# Covering an exposed strand of 8-oxo-dGTP pyrophosphatase MutT

The surface this binder covers is a strand whose backbone is open to pairing, with hydrophobic side chains along it and acidic residues toward one end. It belongs to 8-oxo-dGTP pyrophosphatase MutT, a NUDIX-family protein from Microbacterium, whose family is known for clearing oxidized nucleotides before they cause mutations. The binder is an 82-residue minibinder. Both the structures and the binding outcomes here are computed from modeled complexes of target and binder; nothing has been measured.

Target sequence: MKAAQLRESAYVIAFTADGSHVLLAPRDDGAGLEIPGGGRDARESIRDAALRETFEETGVTIAGELRKLLVHLDWFFDESDGRMYVSKQHFFIASLPPRTPVSDQSLLTETSSAGDHLNPNDADVIALAFQKRL

Starting binder, the first baseline: MKKISKELENQLFFINIRVKKKDGSKIEFPLRVNLSEFEEEVEKYEEKEEEAKKKGDKSEKAEFYKAFVEYADEIIKIILQD

Folding the sequences together gives this model.
């Protein structure tokens, strides 16, 4: 068994205090929205990566506690080249204080329909985050 | 196995194992488990692989069990990495 090539990334699912809206970020390709986050830089913690990416993508500074929600491990093996690739995605829950500055108010998406903008796994992550936000 | 914190023991994982075979076909194992539940799944598949081996079963299902068991140890190692 050959050693896997590992990439780590971090994501924040932030709800308004009443849970009515969740913060999403514009996709780089312009084709909709995604959960804020991205890859960890070599010299930063996973928590710092989550905070940095969220600010970069949405203008939001998360000031409160980040709570661990889940880790998504996407493990891929290609038999034709014998290589293994692993994506380890860390998801956190946060709460947005009232009047939190956002670069674009349309990024505050109604929680009930947020999954409609997302791939099935991310939609499930949002739903679980809503259940566990308290 | 490395000593495991209570946080890691209770951590929820979405695990998606994907294998692209040489013939271009794909196998996918989506799981939503904590670590001990994943270890239970591995035990179940080890039993099924052993049964298939005894019968000489070469079906797609038997290949599925074999592939899952083969990759499980690497997945656990990655889960345990800091």
């Amino acid at each position: 068994m050959k050693a896997a090539q590992l990439r780590e990334s971090a994501y924040v699912i932030a709800f308004t205090a009443d849970g009515s809206h969740v913060l999403l970020a514009p996709r780089d390709d312009g084709a909709g929205l995604e959960i804020p986050g991205g890859g960890r830089d070599a010299r930063e913690s996973i928590r710092d990566a989550a905070l940095r990416e969220t600010f970069e993508e949405t203008g939001v500074t998360i000031a409160g506690e980040l709570r661990k929600l889940l880790v998504h491990l996407d493990w891929f093996f290609d038999e034709s080249d014998g290589r293994m690739y692993v994506s380890k995605q860390h998801f956190f829950i946060a709460s947005l204080p009232p009047r939190t500055p956002v670069s674009d108010q349309s990024l505050l998406t109604e929680t009930s329909s947020a999954g409609d903008h997302l791939n099935p796994n991310d939609a499930d992550v949002i739903a679980l985050a809503f259940q566990k936000r308290l | 196995m490395k000593k495991i914190s209570k946080e890691l023991e209770n951590q929820l994982f979405f695990i998606n194992i994907r294998v692209k075979k040489k013939d271009g076909s794909k196998i996918e194992f989506p799981l939503r488990v904590n670590l001990s539940e994943f270890e239970e799944e591995v035990e179940k598949y080890e039993e099924k692989e052993e049964e298939a081996k005894k019968k000489g079963d070469k079906s797609e299902k038997a290949e599925f069990y074999k592939a899952f068991v083969e990759y499980a140890d690497e997945i656990i190692k990655i889960i345990l990495q800091d």

On the target, the central stretch runs from K68 to E79. Beside it lie M1, A4, L6, M84, V86 and K88, and a helix offers N121, D124 and V125. The binder's strand 1 (F13 to K21) pairs with the target strand through backbone hydrogen bonds, its R32 reaches target N121 and D124, and its helix 3 lies over target L73, W75 and their neighbors.

## F13Y

Problem: Residue 13 is in the binder's strand 1. Where does the F13Y mutant land relative to the baseline?

Solution: On par, by prediction, so the baseline stays as it is. F13 rests on target V71, and Y13 does the same. Elsewhere, binder K21 and D82 gain salt bridges with target E79 and K88, while Q81 loses its backbone hydrogen bond to K88. Tyrosine is still a large aromatic ring, which probably explains why so little changes.

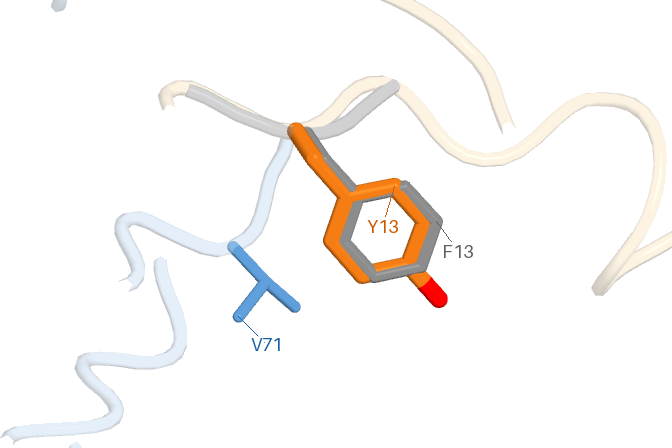
F13Y beside target V71, with the old side chain in gray, the new one in orange and the target's residues in blue. Dashes in these pictures mark polar contacts in a single prediction; a bond that most other predictions lack is treated as absent in the text.

## Q11E, F13M, F14H and V19I

Problem: These four replacements fall in strand 1 and the loop just before it. Do they reduce binding to the target?

Solution: Yes, the model predicts a large reduction, and the baseline is kept. F14 lies against target L70, H72 and V125; H14 keeps the first two and the strand's backbone bonds but loses V125. E11, M13 and I19 make only glancing contact where Q11, F13 and V19 pack properly. A likely factor is the smaller, more polar ring at 14, though the four changes cannot be separated.

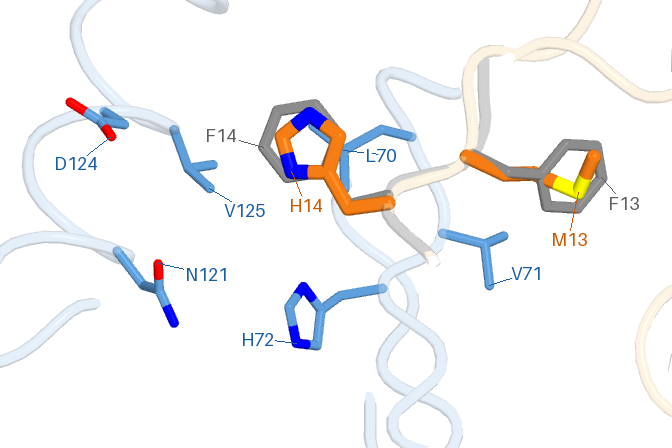
F14H and F13M, drawn with target residues L70, V71, H72, N121, D124 and V125.

## I79M

Problem: Residue 79 is near the end of the binder's helix 3. Statement: I79M would impair recognition of the target. True?

Solution: Not true; recognition is predicted to improve, and M79 joins the baseline. The contacts explain this poorly. I79 packs against target L73, whereas M79 only grazes L73 and K88. The neighboring binder residue I78 does gain contact with L73, so the benefit may come partly through the helix rather than from the new side chain itself.

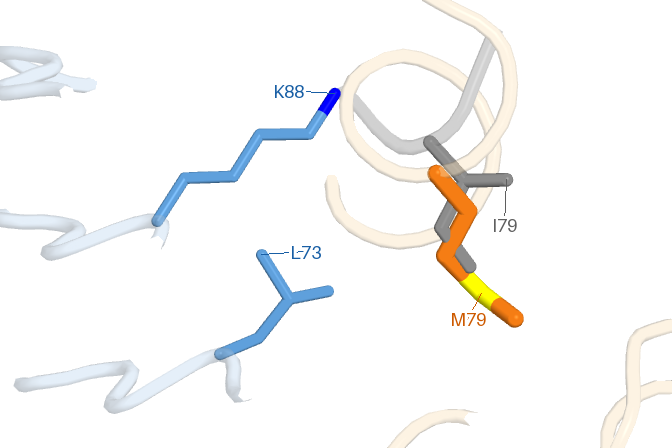
I79M, drawn with target residues L73 and K88.

## F14H, K20R, K22H and E74I

Problem: Three of these replacements are in or next to strand 1, and E74I is on helix 3. True or false: this mutant binds the target less tightly than the baseline does.

Solution: True, it is predicted to bind less tightly, so the baseline is unchanged. There are gains: R20 forms a salt bridge with target D78, and the H22 side chain bonds to the backbone of E79. Against them, H14 gives up V125, binder F13 loses L73, and R32 loses its hydrogen bond to N121 and its packing on D124. Residue 74 moves from target M1 and W75 to M84. The added polar contacts apparently do not repay the losses, but no single replacement can be blamed.

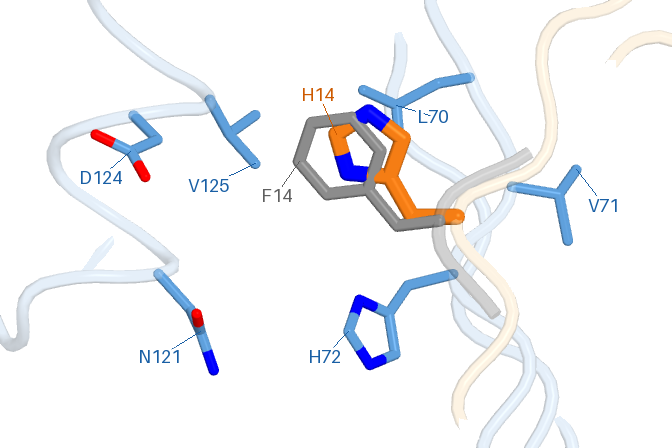
F14H, drawn with target residues L70, V71, H72, N121, D124 and V125.

## F14S, I15M, R18I and E74R

Problem: Strand 1 takes three replacements and helix 3 takes one. Where does this mutant land relative to the baseline?

Solution: Far below it, according to the prediction, and the baseline stands. S14 hydrogen-bonds to target H72 but no longer covers L70 or V125. I18 keeps its backbone bonds and its contact with F76, yet the salt bridge between R18 and target D74 is gone. M15 still packs on L73, and R74 touches M84 instead of M1 and W75. Losing both an aromatic ring and a charge pair plausibly hurts, though their shares are unknown.

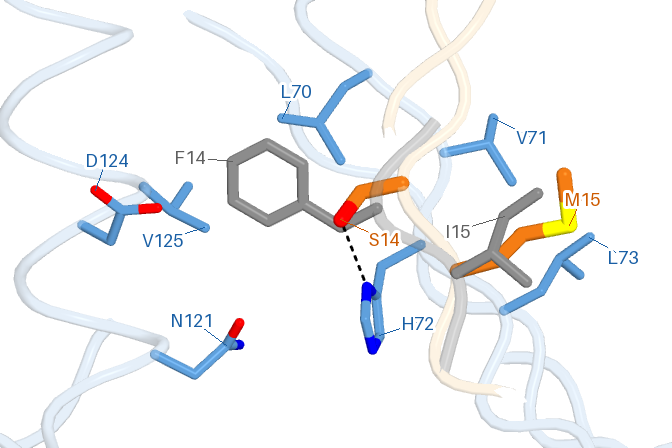
F14S and I15M, drawn with target residues L70, V71, H72, L73, N121, D124 and V125.

## Y71A

Problem: Residue 71 is on the target-facing side of helix 3. Does Y71A reduce binding to the target?

Solution: No, binding is predicted to hold, and the baseline keeps Y71. The tyrosine packs on target F77; the alanine sits against W75 instead, and binder I78 loses its contact with L73. The ring's bulk seems to be dispensable here, since a much smaller side chain does about as well.

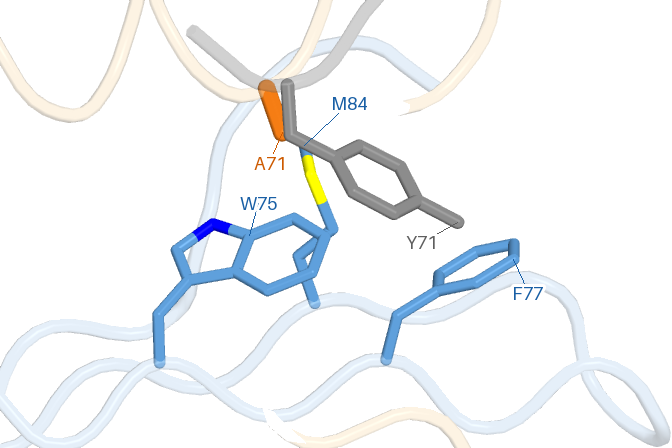
Y71A, drawn with target residues W75, F77 and M84.

## N16G, K20E, K21A and M79R

Problem: Strand 1 takes three replacements, and M79R changes the end of helix 3. Statement: together they would impair recognition of the target. True?

Solution: True, recognition is predicted to be badly impaired, and the baseline remains. The model cannot place this mutant reliably, so only the old contacts can be discussed. N16 makes backbone bonds with target L73 and W75, K20 packs on F76 and D78, and K21 forms a salt bridge with E79. One plausible problem is K20E, which puts a negative charge near the acidic D78 and E79.

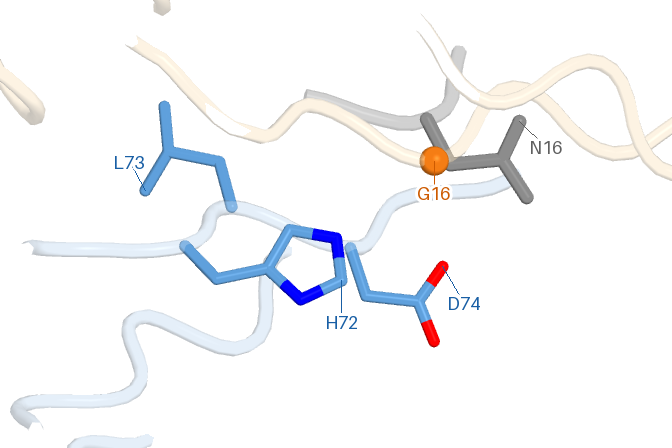
N16G, drawn with target residues H72, L73 and D74.

## M79Q

Problem: Here the methionine at 79 is replaced on its own. True or false: the M79Q mutant binds the target less tightly than the baseline does.

Solution: True, it is predicted to bind much less tightly, so M79 stays in the baseline. Q79 actually packs on target L73 more fully than M79 does. Meanwhile I78 loses L73, and the distant R32 loses its hydrogen bond to N121 and its packing on D124. A polar amide beside a leucine is a reasonable suspect, but the contacts alone do not account for so large a drop.

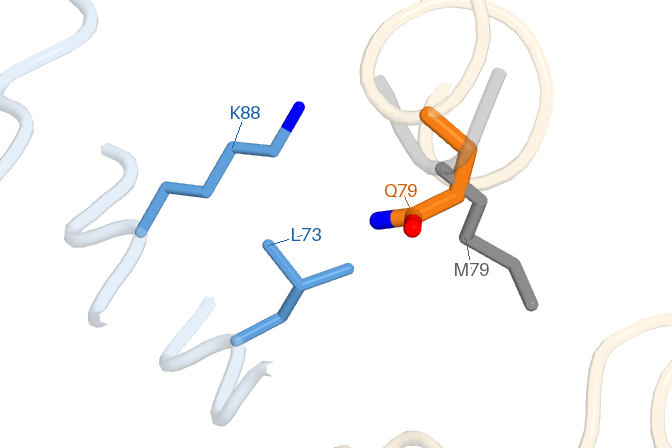
M79Q, drawn with target residues L73 and K88.

## Q11H, I15M, I75V and M79F

Problem: Two replacements are on the strand side of the binder and two on helix 3. Where does this mutant land relative to the baseline?

Solution: Far below it, the model predicts, and the baseline carries on. No dependable placement emerges for the mutant. In the baseline, the Q11 side chain bonds to the backbone of target L69 and packs on V71, I15 packs on L73, and I75 packs on W75. Three of the four replacements remain hydrophobic, so a change in size may matter as much as polarity, but nothing here isolates a cause.

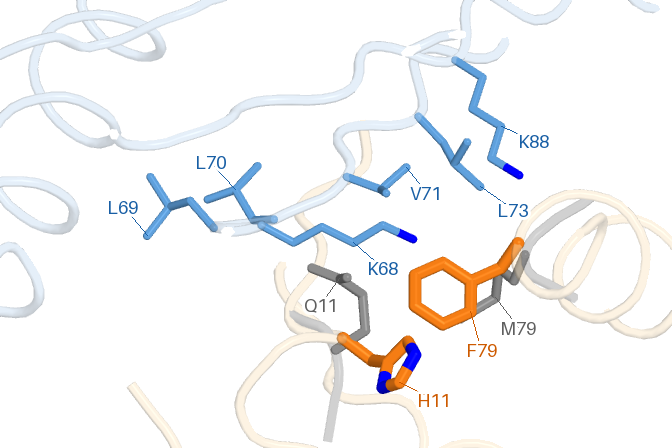
Q11H and M79F, drawn with target residues K68, L69, L70, V71, L73 and K88.

## F13H, V19P, K22P and I75M

Problem: Two of these replacements put proline in or beside strand 1. Does the set reduce binding to the target?

Solution: Yes, by a large margin in the prediction, and the baseline is retained. Again the mutant's position is too uncertain to compare contacts. What is at risk is F13 on target V71 and L73, V19 on F77, I75 on W75, and K22's packing on E79 and backbone bond to it. Proline generally fits poorly in a strand, which makes V19P a likely contributor, not a proven one.

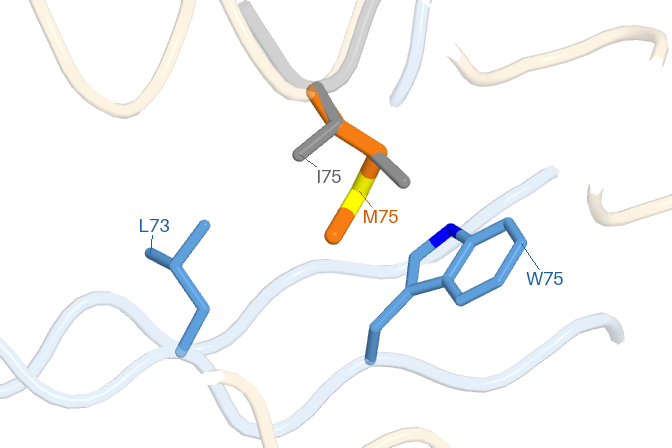
I75M, drawn with target residues L73 and W75.

## K66R, Y71A, I75L and L80I

Problem: All four replacements are on helix 3. Statement: they would impair recognition of the target. True?

Solution: Not true; recognition is predicted to improve, and all four enter the baseline. L75 touches both target L73 and W75, where I75 touches only W75. A71 rests on W75 rather than F77, M79 now packs on L73, E74 shifts from W75 to A4, and I78 swaps L73 for K88. Residues 66 and 80 have no steady target contact before or after. Since Y71A alone is level, the gain probably needs something more, and the wider hydrophobic contact of L75 is one candidate.

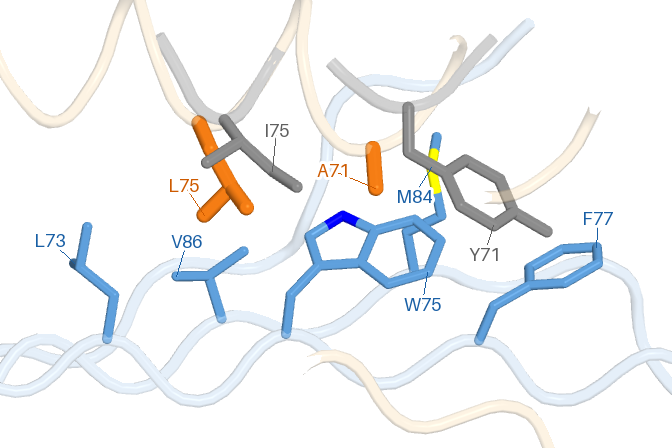
Y71A and I75L, drawn with target residues L73, W75, F77, M84 and V86.

## L12E, E74V, L75I and I80L

Problem: One replacement is in the loop before strand 1, and three are on helix 3. True or false: this mutant binds the target less tightly than the baseline does.

Solution: True, it is predicted to bind far less tightly, and the baseline is untouched. E12 keeps the backbone bond with target V71 but loses L12's packing on L70. I75 gives up L73, V74 moves from A4 to M84, M79 loses L73 and R32 loses its packing on D124. A charged side chain is a poor match for a leucine, so L12E may well contribute, alongside the helix changes.

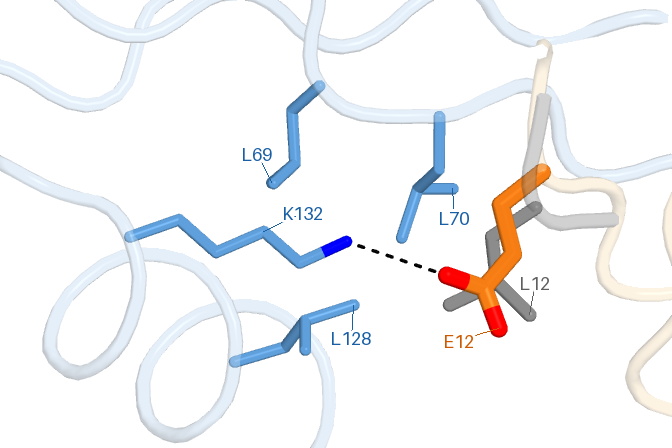
L12E, drawn with target residues L69, L70, L128 and K132.

## K2E, K48L, E50K and D82N

Problem: These replacements are mostly away from the interface. Where does the mutant land relative to the baseline?

Solution: On par, by prediction, and the baseline does not change. Binder residues 2, 48 and 50 have no steady target contact in either version. Only D82 does, through a salt bridge with target K68 that N82 cannot form. That charge pair at the binder's last residue apparently contributes little, unless another replacement offsets its loss.

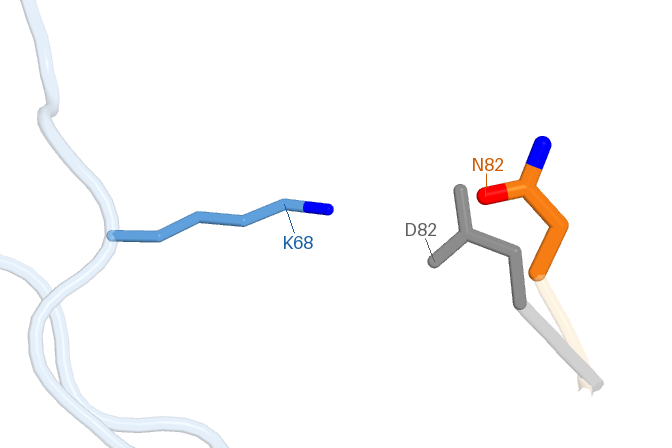
D82N, drawn with target residue K68.

## K20R, E70L, E74T and I76L

Problem: One replacement is in strand 1 and three are on helix 3. Does this set reduce binding to the target?

Solution: No, it is predicted to increase it, and all four join the baseline. E70 has no steady target contact, whereas L70 packs on target M1, W75, F77 and M84. T74 trades A4 for W75. R20 keeps K20's contacts with F76 and D78 and its backbone bonds with F77 and E79, and residue 76 touches nothing steadily either way. A hydrophobic side chain at 70 suits these hydrophobic neighbors, so E70L is the likeliest source, though not an isolated one.

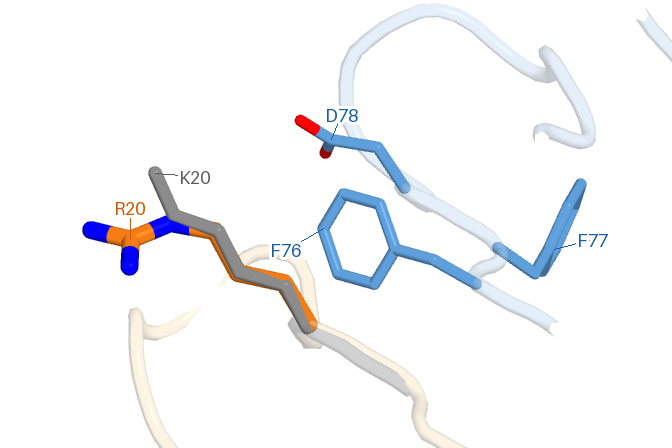
K20R, drawn with target residues F76, F77 and D78.

## I15S, R32K, A67F and A71F

Problem: Two replacements are on strands, and two put phenylalanine on helix 3. Statement: this mutant would impair recognition of the target. True?

Solution: True, recognition is predicted to be severely impaired, and the baseline holds. The model finds no pose it can trust. In the baseline, I15 packs on target L73, A71 packs on W75, and A67 just grazes W75. R32 bonds to N121 and forms a salt bridge with D124. Two bulky rings in place of alanines could crowd the helix against the target, but the strand changes may be equally to blame.

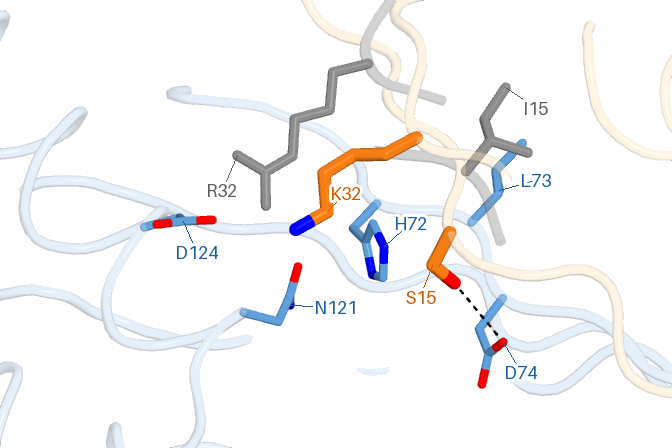
I15S and R32K, drawn with target residues H72, L73, D74, N121 and D124.

## K21Y

Problem: Residue 21 is at the end of strand 1. True or false: the K21Y mutant binds the target less tightly than the baseline does.

Solution: False; binding is predicted to be roughly equal, and the baseline keeps K21. Both side chains pack on target E79. Around them, R20 gains a salt bridge with D78 but loses its packing there, V19 loses E79, and L70 loses F77. These small gains and losses seem to cancel, so a positive charge at 21 does not look essential.

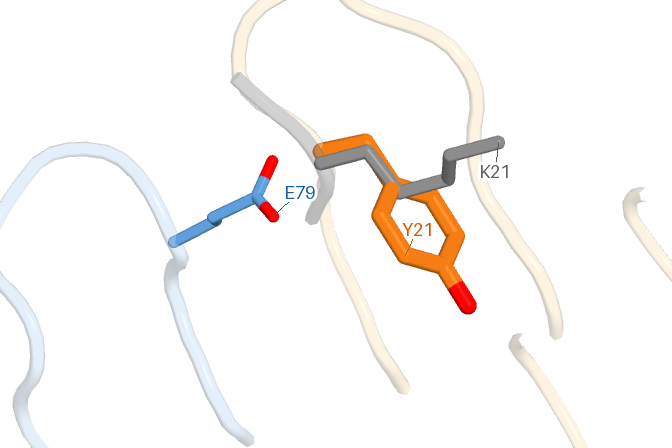
K21Y, drawn with target residue E79.

## L12T, F13L, R20M and R32P

Problem: Three replacements are in or near strand 1, and R32P is in strand 2. Where does this mutant land relative to the baseline?

Solution: Far below it, in the model's prediction, so the baseline is not replaced. T12, L13 and M20 keep the listed contacts of the residues they replace. P32, however, has no steady target contact, ending R32's hydrogen bond to N121 and salt bridge with D124. Binder F14 also loses V125, I15 loses L73, and I78 loses its backbone bond to K88. The lost arginine charge is the clearest suspect, but the set does not isolate it.

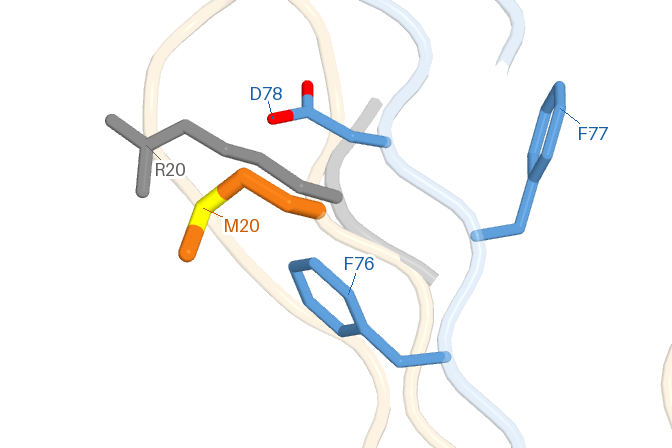
R20M, drawn with target residues F76, F77 and D78.

## The best design

The best design is the baseline that took in I79M, then K66R, Y71A, I75L and L80I, then K20R, E70L, E74T and I76L. It is predicted to bind far better than the starting binder.

Final sequence: MKKISKELENQLFFINIRVRKKDGSKIEFPLRVNLSEFEEEVEKYEEKEEEAKKKGDKSEKAEFYRAFVLAADTLLKIMIQD

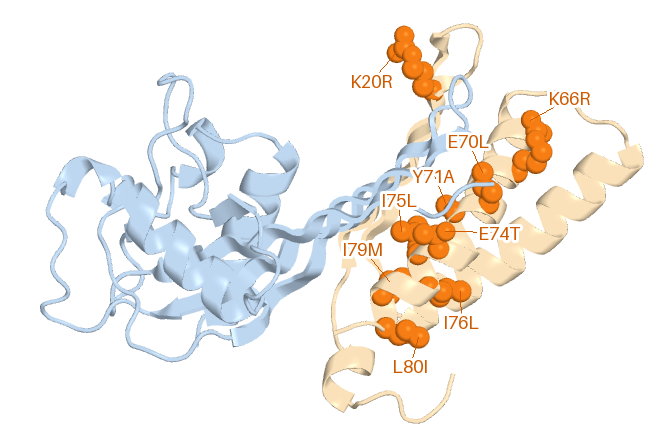
The whole final complex, with the target in pale blue, the binder in pale orange and the side chains that differ from the start as orange spheres.

## What this target wants from a binder

The predictions favor a binder strand that pairs with target residues 71 to 79 and stays free of proline. Along it, hydrophobic side chains at 12, 13 and 15 suit target L70, V71 and L73; tyrosine is tolerated at 13. An aromatic ring at 14 reaches L70, H72 and V125, and every set with histidine or serine there loses ground.

Charge matters at the edges. Arginine at 18 pairs with target D74, and arginine at 32 pairs with D124; the sets that remove or alter them all fare much worse. A positive residue at 20 suits the acidic end of the target strand, where a negative one is best avoided. Position 21 is more forgiving, since tyrosine matches lysine there.

On helix 3, the predictions favor leucine at 70 and 75, a small alanine at 71 and methionine at 79, all facing the hydrophobic patch around L73, W75 and F77. Glutamine at 79 is the clearest thing to avoid, because it was tried alone. The other preferences come mostly from combined replacements, so they are good starting points for single-change tests, not settled rules.